# Substitutions in a minibinder against a DUF1566 domain protein

The target is a DUF1566 domain-containing protein from Bacteroidota.

Target sequence: MKILLAAGIALASLIQPSRPVFPGCEAITKLTNQYKLQDGSLKGEQSFTLNTLFYDTIAYFECPVLIEGAVHAFVTGPENGSEVYWAEQVMGAGLQKEEALQLFSSLSESYRKCYPDATSEMDLTPESQDDLDIWAKWAFTEADGTYCDLWLYADFDAMFEDMLQDPESKATFFQVVLIIGRE

Starting binder: MTEEQRQAVIEAAEEMREIFESLEAVKDSRDREPIDALKDEMKAVLDRVKDIEGVEGYAEVLQKFIDRI

Modelled complex:
Amino acid sequence: MKILLAAGIALASLIQPSRPVFPGCEAITKLTNQYKLQDGSLKGEQSFTLNTLFYDTIAYFECPVLIEGAVHAFVTGPENGSEVYWAEQVMGAGLQKEEALQLFSSLSESYRKCYPDATSEMDLTPESQDDLDIWAKWAFTEADGTYCDLWLYADFDAMFEDMLQDPESKATFFQVVLIIGRE
Amino acid sequence: MTEEQRQAVIEAAEEMREIFESLEAVKDSRDREPIDALKDEMKAVLDRVKDIEGVEGYAEVLQKFIDRI
């Protein structure tokens, strides 16, 4: 189970932009190049840890770089040192399924302009066990193994928290994120 | 949703979370039998609540997960 542990209630208070905004391709390229440096510049204070359904505990750190249209930014990595496993730019969180699909579709058009050769998995059938919570994605991997993906996913831990706190609440546990990492 | 239905959804959520934790313990098994047993448990928990008004969004997500594993 993969979640932002700042946790279902705090995520439910996140504000989605009234109009989808996507950064220019230069901003994404600049962030990707900064990620490649692995110099700790994207790795701020440790924010929380995430226990995933299928992996070890993952430490999340605040990311001081927030691209246009993102509501939060994080990186993951070891608790010590400058290494970053991947960077996340949260474009929307606390979304109902239809809201998330609309945001994802709108951002996909802009994403494809930056990555015309990207592949998509818009069919909600998983490609692997690591994709069980991913409902749609666009993916592009550079020749050096650095990837930049756009994901629509269901946050199962937020879902269980919603069910426990208020079973009649709207199902608002979908997120849209831009992920930068390496193979 | 009645209070009885609300309590049933809460219990299902607690049970389902425990089943997800159990899945982590067997996720790398070469034998499908432990995974299939947990899959059957998830189906039974979901069946108890899937027809309750208001849970359709949760049920859709859980059913998709069950079908995938």

All structures and effects on binding described here come from computation and have not been tested experimentally.

## M1L and M16Q

The first mutant, M1L with M16Q, ranked far lower than the starting design. No reliable binding pose emerged. The binder's M1 had rested against target P167 and E168, and M16, in helix 1, against target F160. A polar glutamine may be a poor partner for that aromatic ring, but the two effects could not be separated.

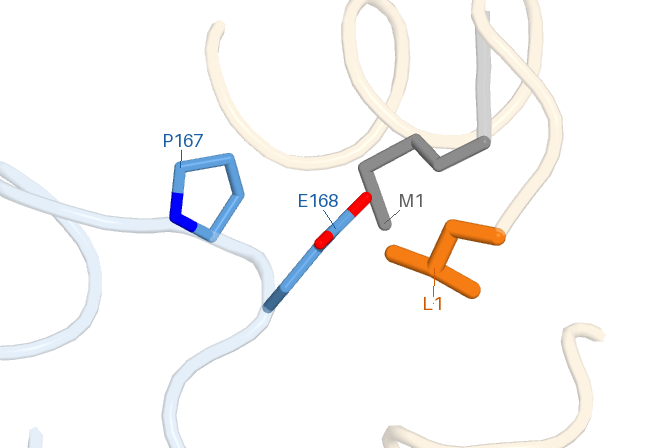
M1L beside target P167 and E168, with the old side chain in gray, the new one in orange and target residues in blue. Only one of the repeated predictions is pictured each time, with dashes for its possible hydrogen bonds; the text counts only contacts that most of the models share.

## Y58T

With Y58T in helix 3, the modelled interface deteriorated sharply. The tyrosine had packed against target M159, D162, M163 and F173 and hydrogen-bonded to S169. Threonine touched only the methionines, probably being too short to reach the rest.

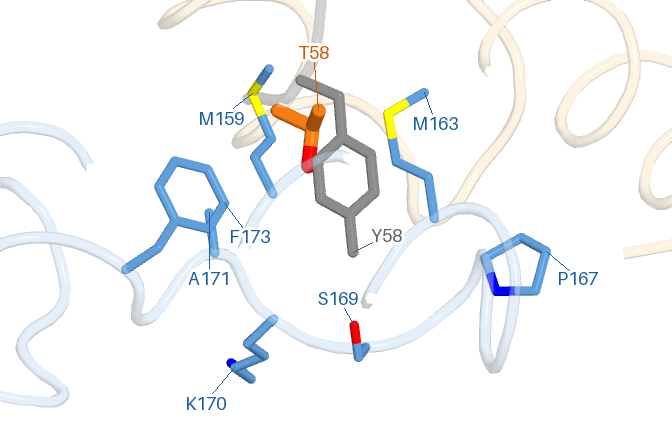
Y58T near target M159, M163, S169 and F173.

## Y58K

Y58K also gave a large predicted loss. Lysine still reached target M159, M163 and F173, kept the S169 hydrogen bonds and added one to the P167 backbone. The D162 contact disappeared, as did the salt bridge from binder R6 to target D166. Reach and hydrogen bonding apparently could not replace a broad aromatic ring.

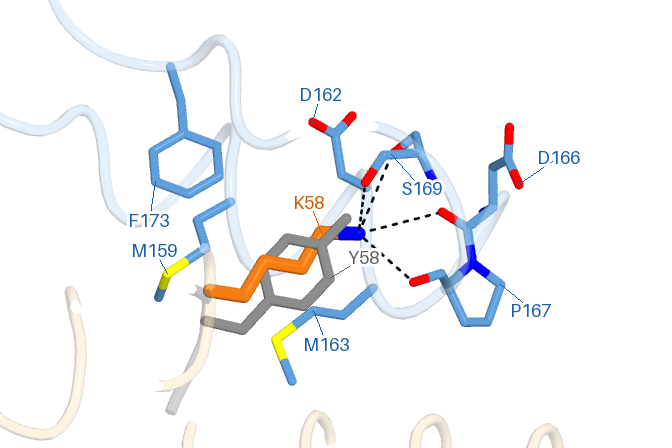
Y58K among target M159, D162, M163, P167, S169 and F173.

## E24D

Shortening the acid at position 24 in helix 1, E24D, was predicted to be neutral. Aspartate touched target L53 and F54 just as glutamate had, suggesting that exact length mattered little. The substitution was not retained.

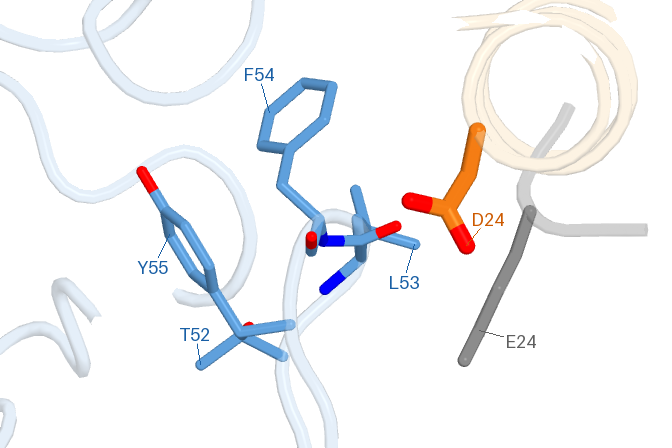
E24D next to target L53 and F54.

## R17E and E60Q

Predicted affinity was much lower with R17E and E60Q, and the complex could not be modelled with confidence. R17 in helix 1 had formed a salt bridge with target E161. E60 in helix 3 had formed one with K97 while touching W135. Reversing the first charge and neutralizing the second would remove both bridges, though either substitution might have dominated.

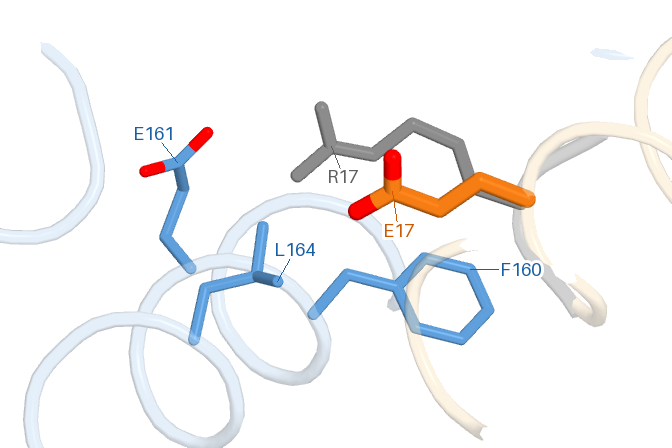
R17E near target F160, E161 and L164, with the mutant overlaid on the earlier pose.

## R6Y and F20D

R6Y and F20D, both in helix 1, were together predicted to be strongly deleterious. The binder's placement became uncertain. R6 had paired with target D166 and E168, while F20 had lain against L53, F156 and F160. Tyrosine cannot supply a positive charge, and aspartate would bring a negative one to a hydrophobic patch, so both were plausible culprits.

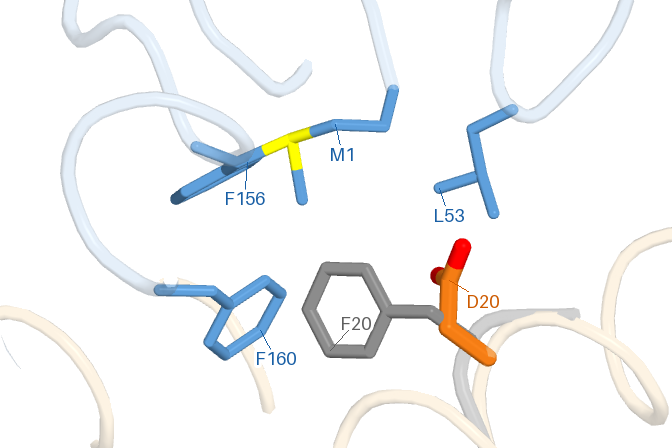
F20D near target L53, F156 and F160, superimposed on the earlier pose.

## E60R and F65I

The helix 3 pair E60R and F65I ranked far lower. Again, no dependable pose was found. Arginine would put a like charge beside target K97, and isoleucine might not fill the space F65 had occupied against target F54, L132 and F156. Their separate costs remained unknown.

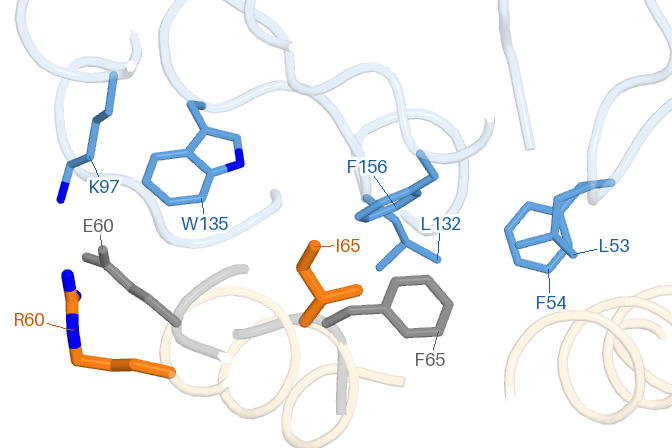
E60R and F65I laid onto the earlier pose, near target F54, K97, L132, W135 and F156.

## K64R

K64R in helix 3 produced a predicted gain. Like lysine, arginine packed against target W135, but it also hydrogen-bonded to the I134 backbone. Its longer reach and extra hydrogen-bond donors may explain the benefit, which came even though binder R68 lost hold of target L132. This mutant became the best design so far and the parent of the next mutants.

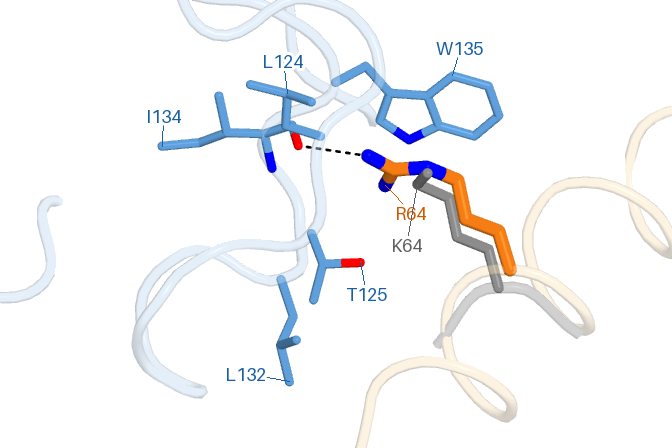
K64R beside target L132, I134 and W135.

## V9I and E24F

Adding V9I and E24F in helix 1 left the ranking essentially unchanged. Isoleucine kept valine's contact with target P167. Phenylalanine stayed on target F54 and exchanged L53 for the target's M1 and Y55, while binder K27 lost its hydrogen bond to the F54 backbone. The extra hydrophobic bulk brought no net predicted benefit, and neither substitution was kept.

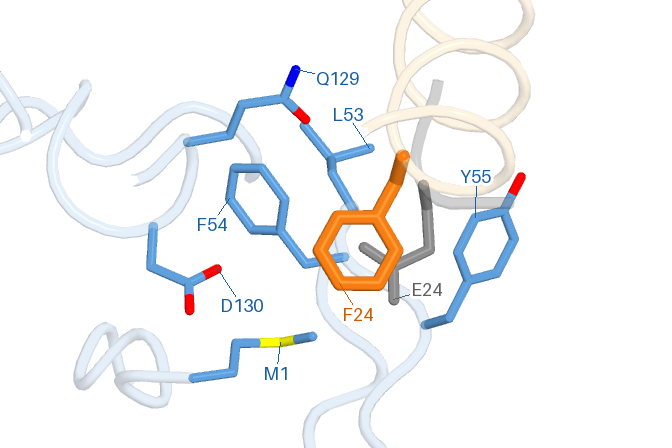
E24F near target M1, L53, F54 and Y55.

## R68Y

R68Y, late in helix 3, was predicted to be neutral. In the best design so far, R68 had hydrogen-bonded to the backbone of target L124. Tyrosine instead packed against P126 and L132, and binder R64 picked up the L124 bond, possibly compensating. R68 stayed.

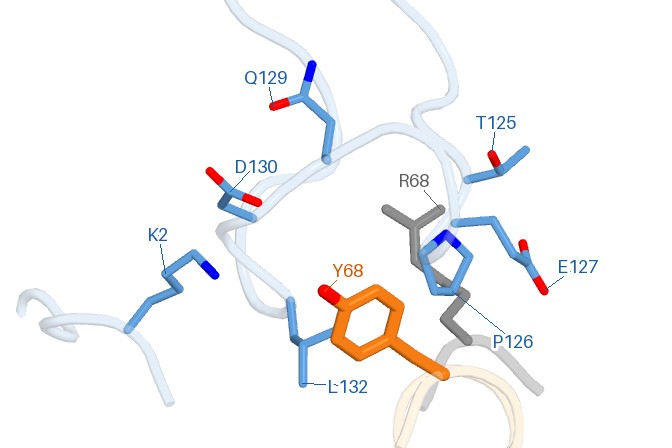
R68Y beside target P126 and L132.

## F20W

The modelled interface deteriorated with F20W. In the parent, F20 had touched target L53, F54, F156 and F160, whereas tryptophan kept only F156. Binder K27 and F65 also lost contact with target F54. The larger ring seemed to fit this patch poorly and unsettle its neighbors.

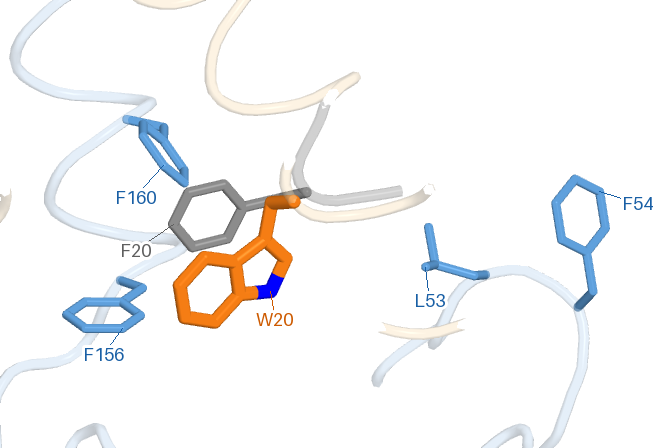
F20W with target L53, F54, F156 and F160.

## A13S and V61F

A large predicted loss followed A13S and V61F. No convincing complex was obtained. A13 in helix 1 had sat against target M163 and L164, and V61 in helix 3 was surrounded by W135, F156, M159, F173 and F174. Phenylalanine may have overfilled that pocket, and serine added polarity at a nonpolar contact, but neither was tried alone.

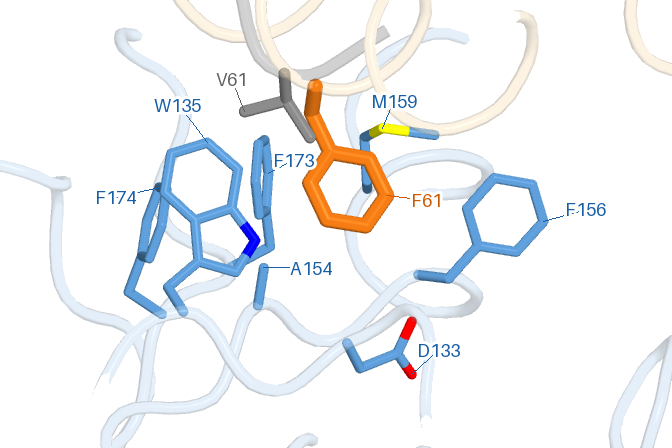
V61F among target W135, F156, M159, F173 and F174.

## E14R

Predicted affinity hardly moved with E14R in helix 1. Glutamate had packed against target L164, which arginine only grazed. With no salt bridge at stake, charge appeared unimportant here, and E14 was kept.

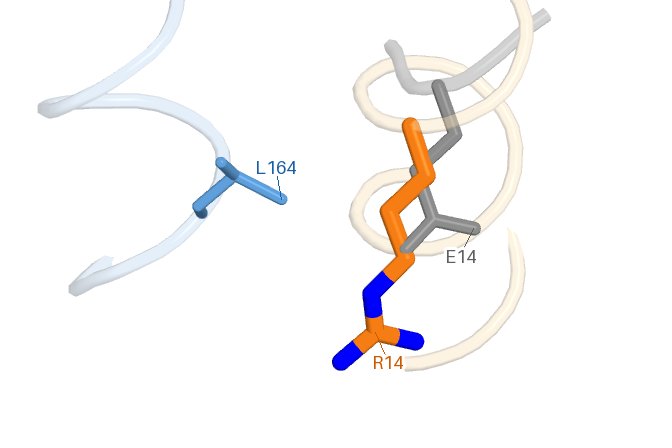
E14R next to target L164.

## L62V and R64K

L62V with R64K, both in helix 3, ranked far below the best design so far. Valine kept leucine's contact with target M159 but lost F160. Lysine stayed on W135 and traded the I134 backbone bond for a salt bridge to D123. Since this mutant was simply the starting design plus L62V, the size of the drop suggested that shortening L62 added to the cost of undoing K64R.

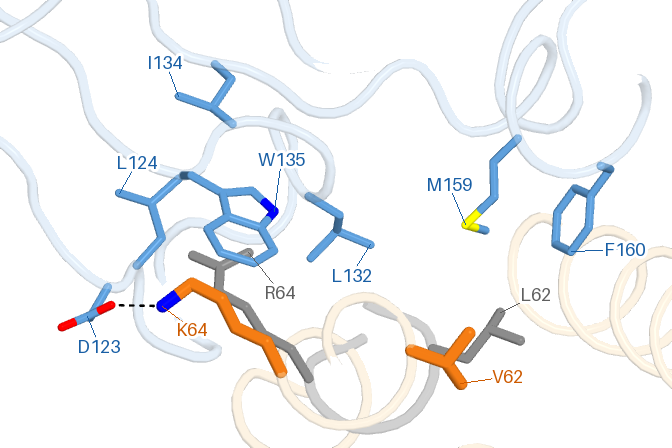
L62V and R64K near target D123, I134, W135, M159 and F160.

## Y58E and R64V

Combining Y58E and R64V was predicted to be highly deleterious. Glutamate still touched target M159, M163 and F173, but lost D162, P167, A171 and the S169 hydrogen bond. Valine retained W135 but could not hydrogen-bond to I134. Both losses fitted earlier results at these positions, although their shares were unresolved.

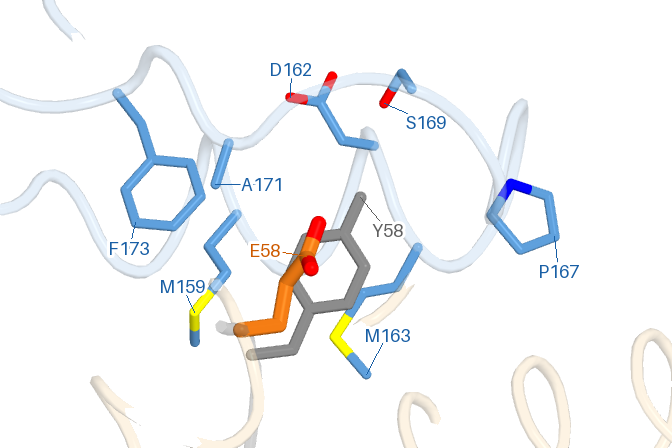
Y58E near target M159, D162, M163, S169 and F173.

## L23Y and K27Y

With L23Y and K27Y, the modelled interface improved. L23 in helix 1 had made no consistent target contact, while Y23 reached target L132. In the following loop, Y27 gave up lysine's hydrogen bond to the target's F54 backbone and only brushed D130. The new packing at position 23 was a plausible source of the gain, but it was not isolated. Both substitutions were kept.

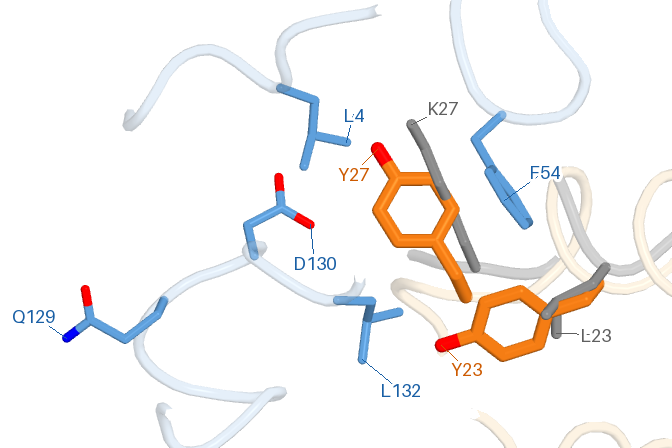
L23Y and K27Y near target F54, D130 and L132.

## What the predictions favor

The best design overall carried L23Y, K27Y and K64R, and ranked far higher than the start, with a confidently modelled interface.

Final binder: MTEEQRQAVIEAAEEMREIFESYEAVYDSRDREPIDALKDEMKAVLDRVKDIEGVEGYAEVLQRFIDRI

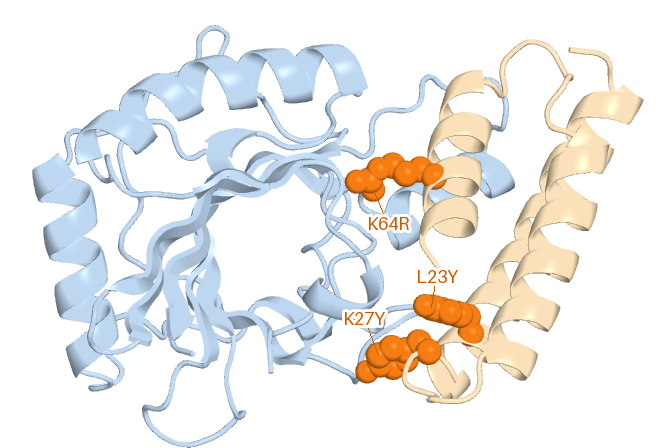
The final complex, with the target in pale blue, the binder in pale orange and side chains differing from the start as orange spheres.

The predictions favor closely fitting hydrophobic side chains against target F156, M159, F160 and M163. Single substitutions support binder F20 over tryptophan, and Y58, with its ring and hydrogen bond to target S169, over threonine or lysine. Paired substitutions suggest, less firmly, keeping A13 and V61 small and M16, L62 and F65 large and nonpolar.

Around this core, arginine is favored at binder position 64. In the final model it lay on target W135, hydrogen-bonded to the L132 and I134 backbones and paired with D123. The tyrosines at 23 and 27 are supported as a pair. The salt bridges from binder R6 to target D166 and E168, and from binder E60 to target K97, look worth preserving, though neither was tested alone.

Binder positions 9, 14, 24 and 68 tolerated the substitutions tried, without a predicted gain. The changes to avoid are charge or polarity on the hydrophobic core, extra bulk where the fit is already snug, and shorter side chains that no longer reach the target.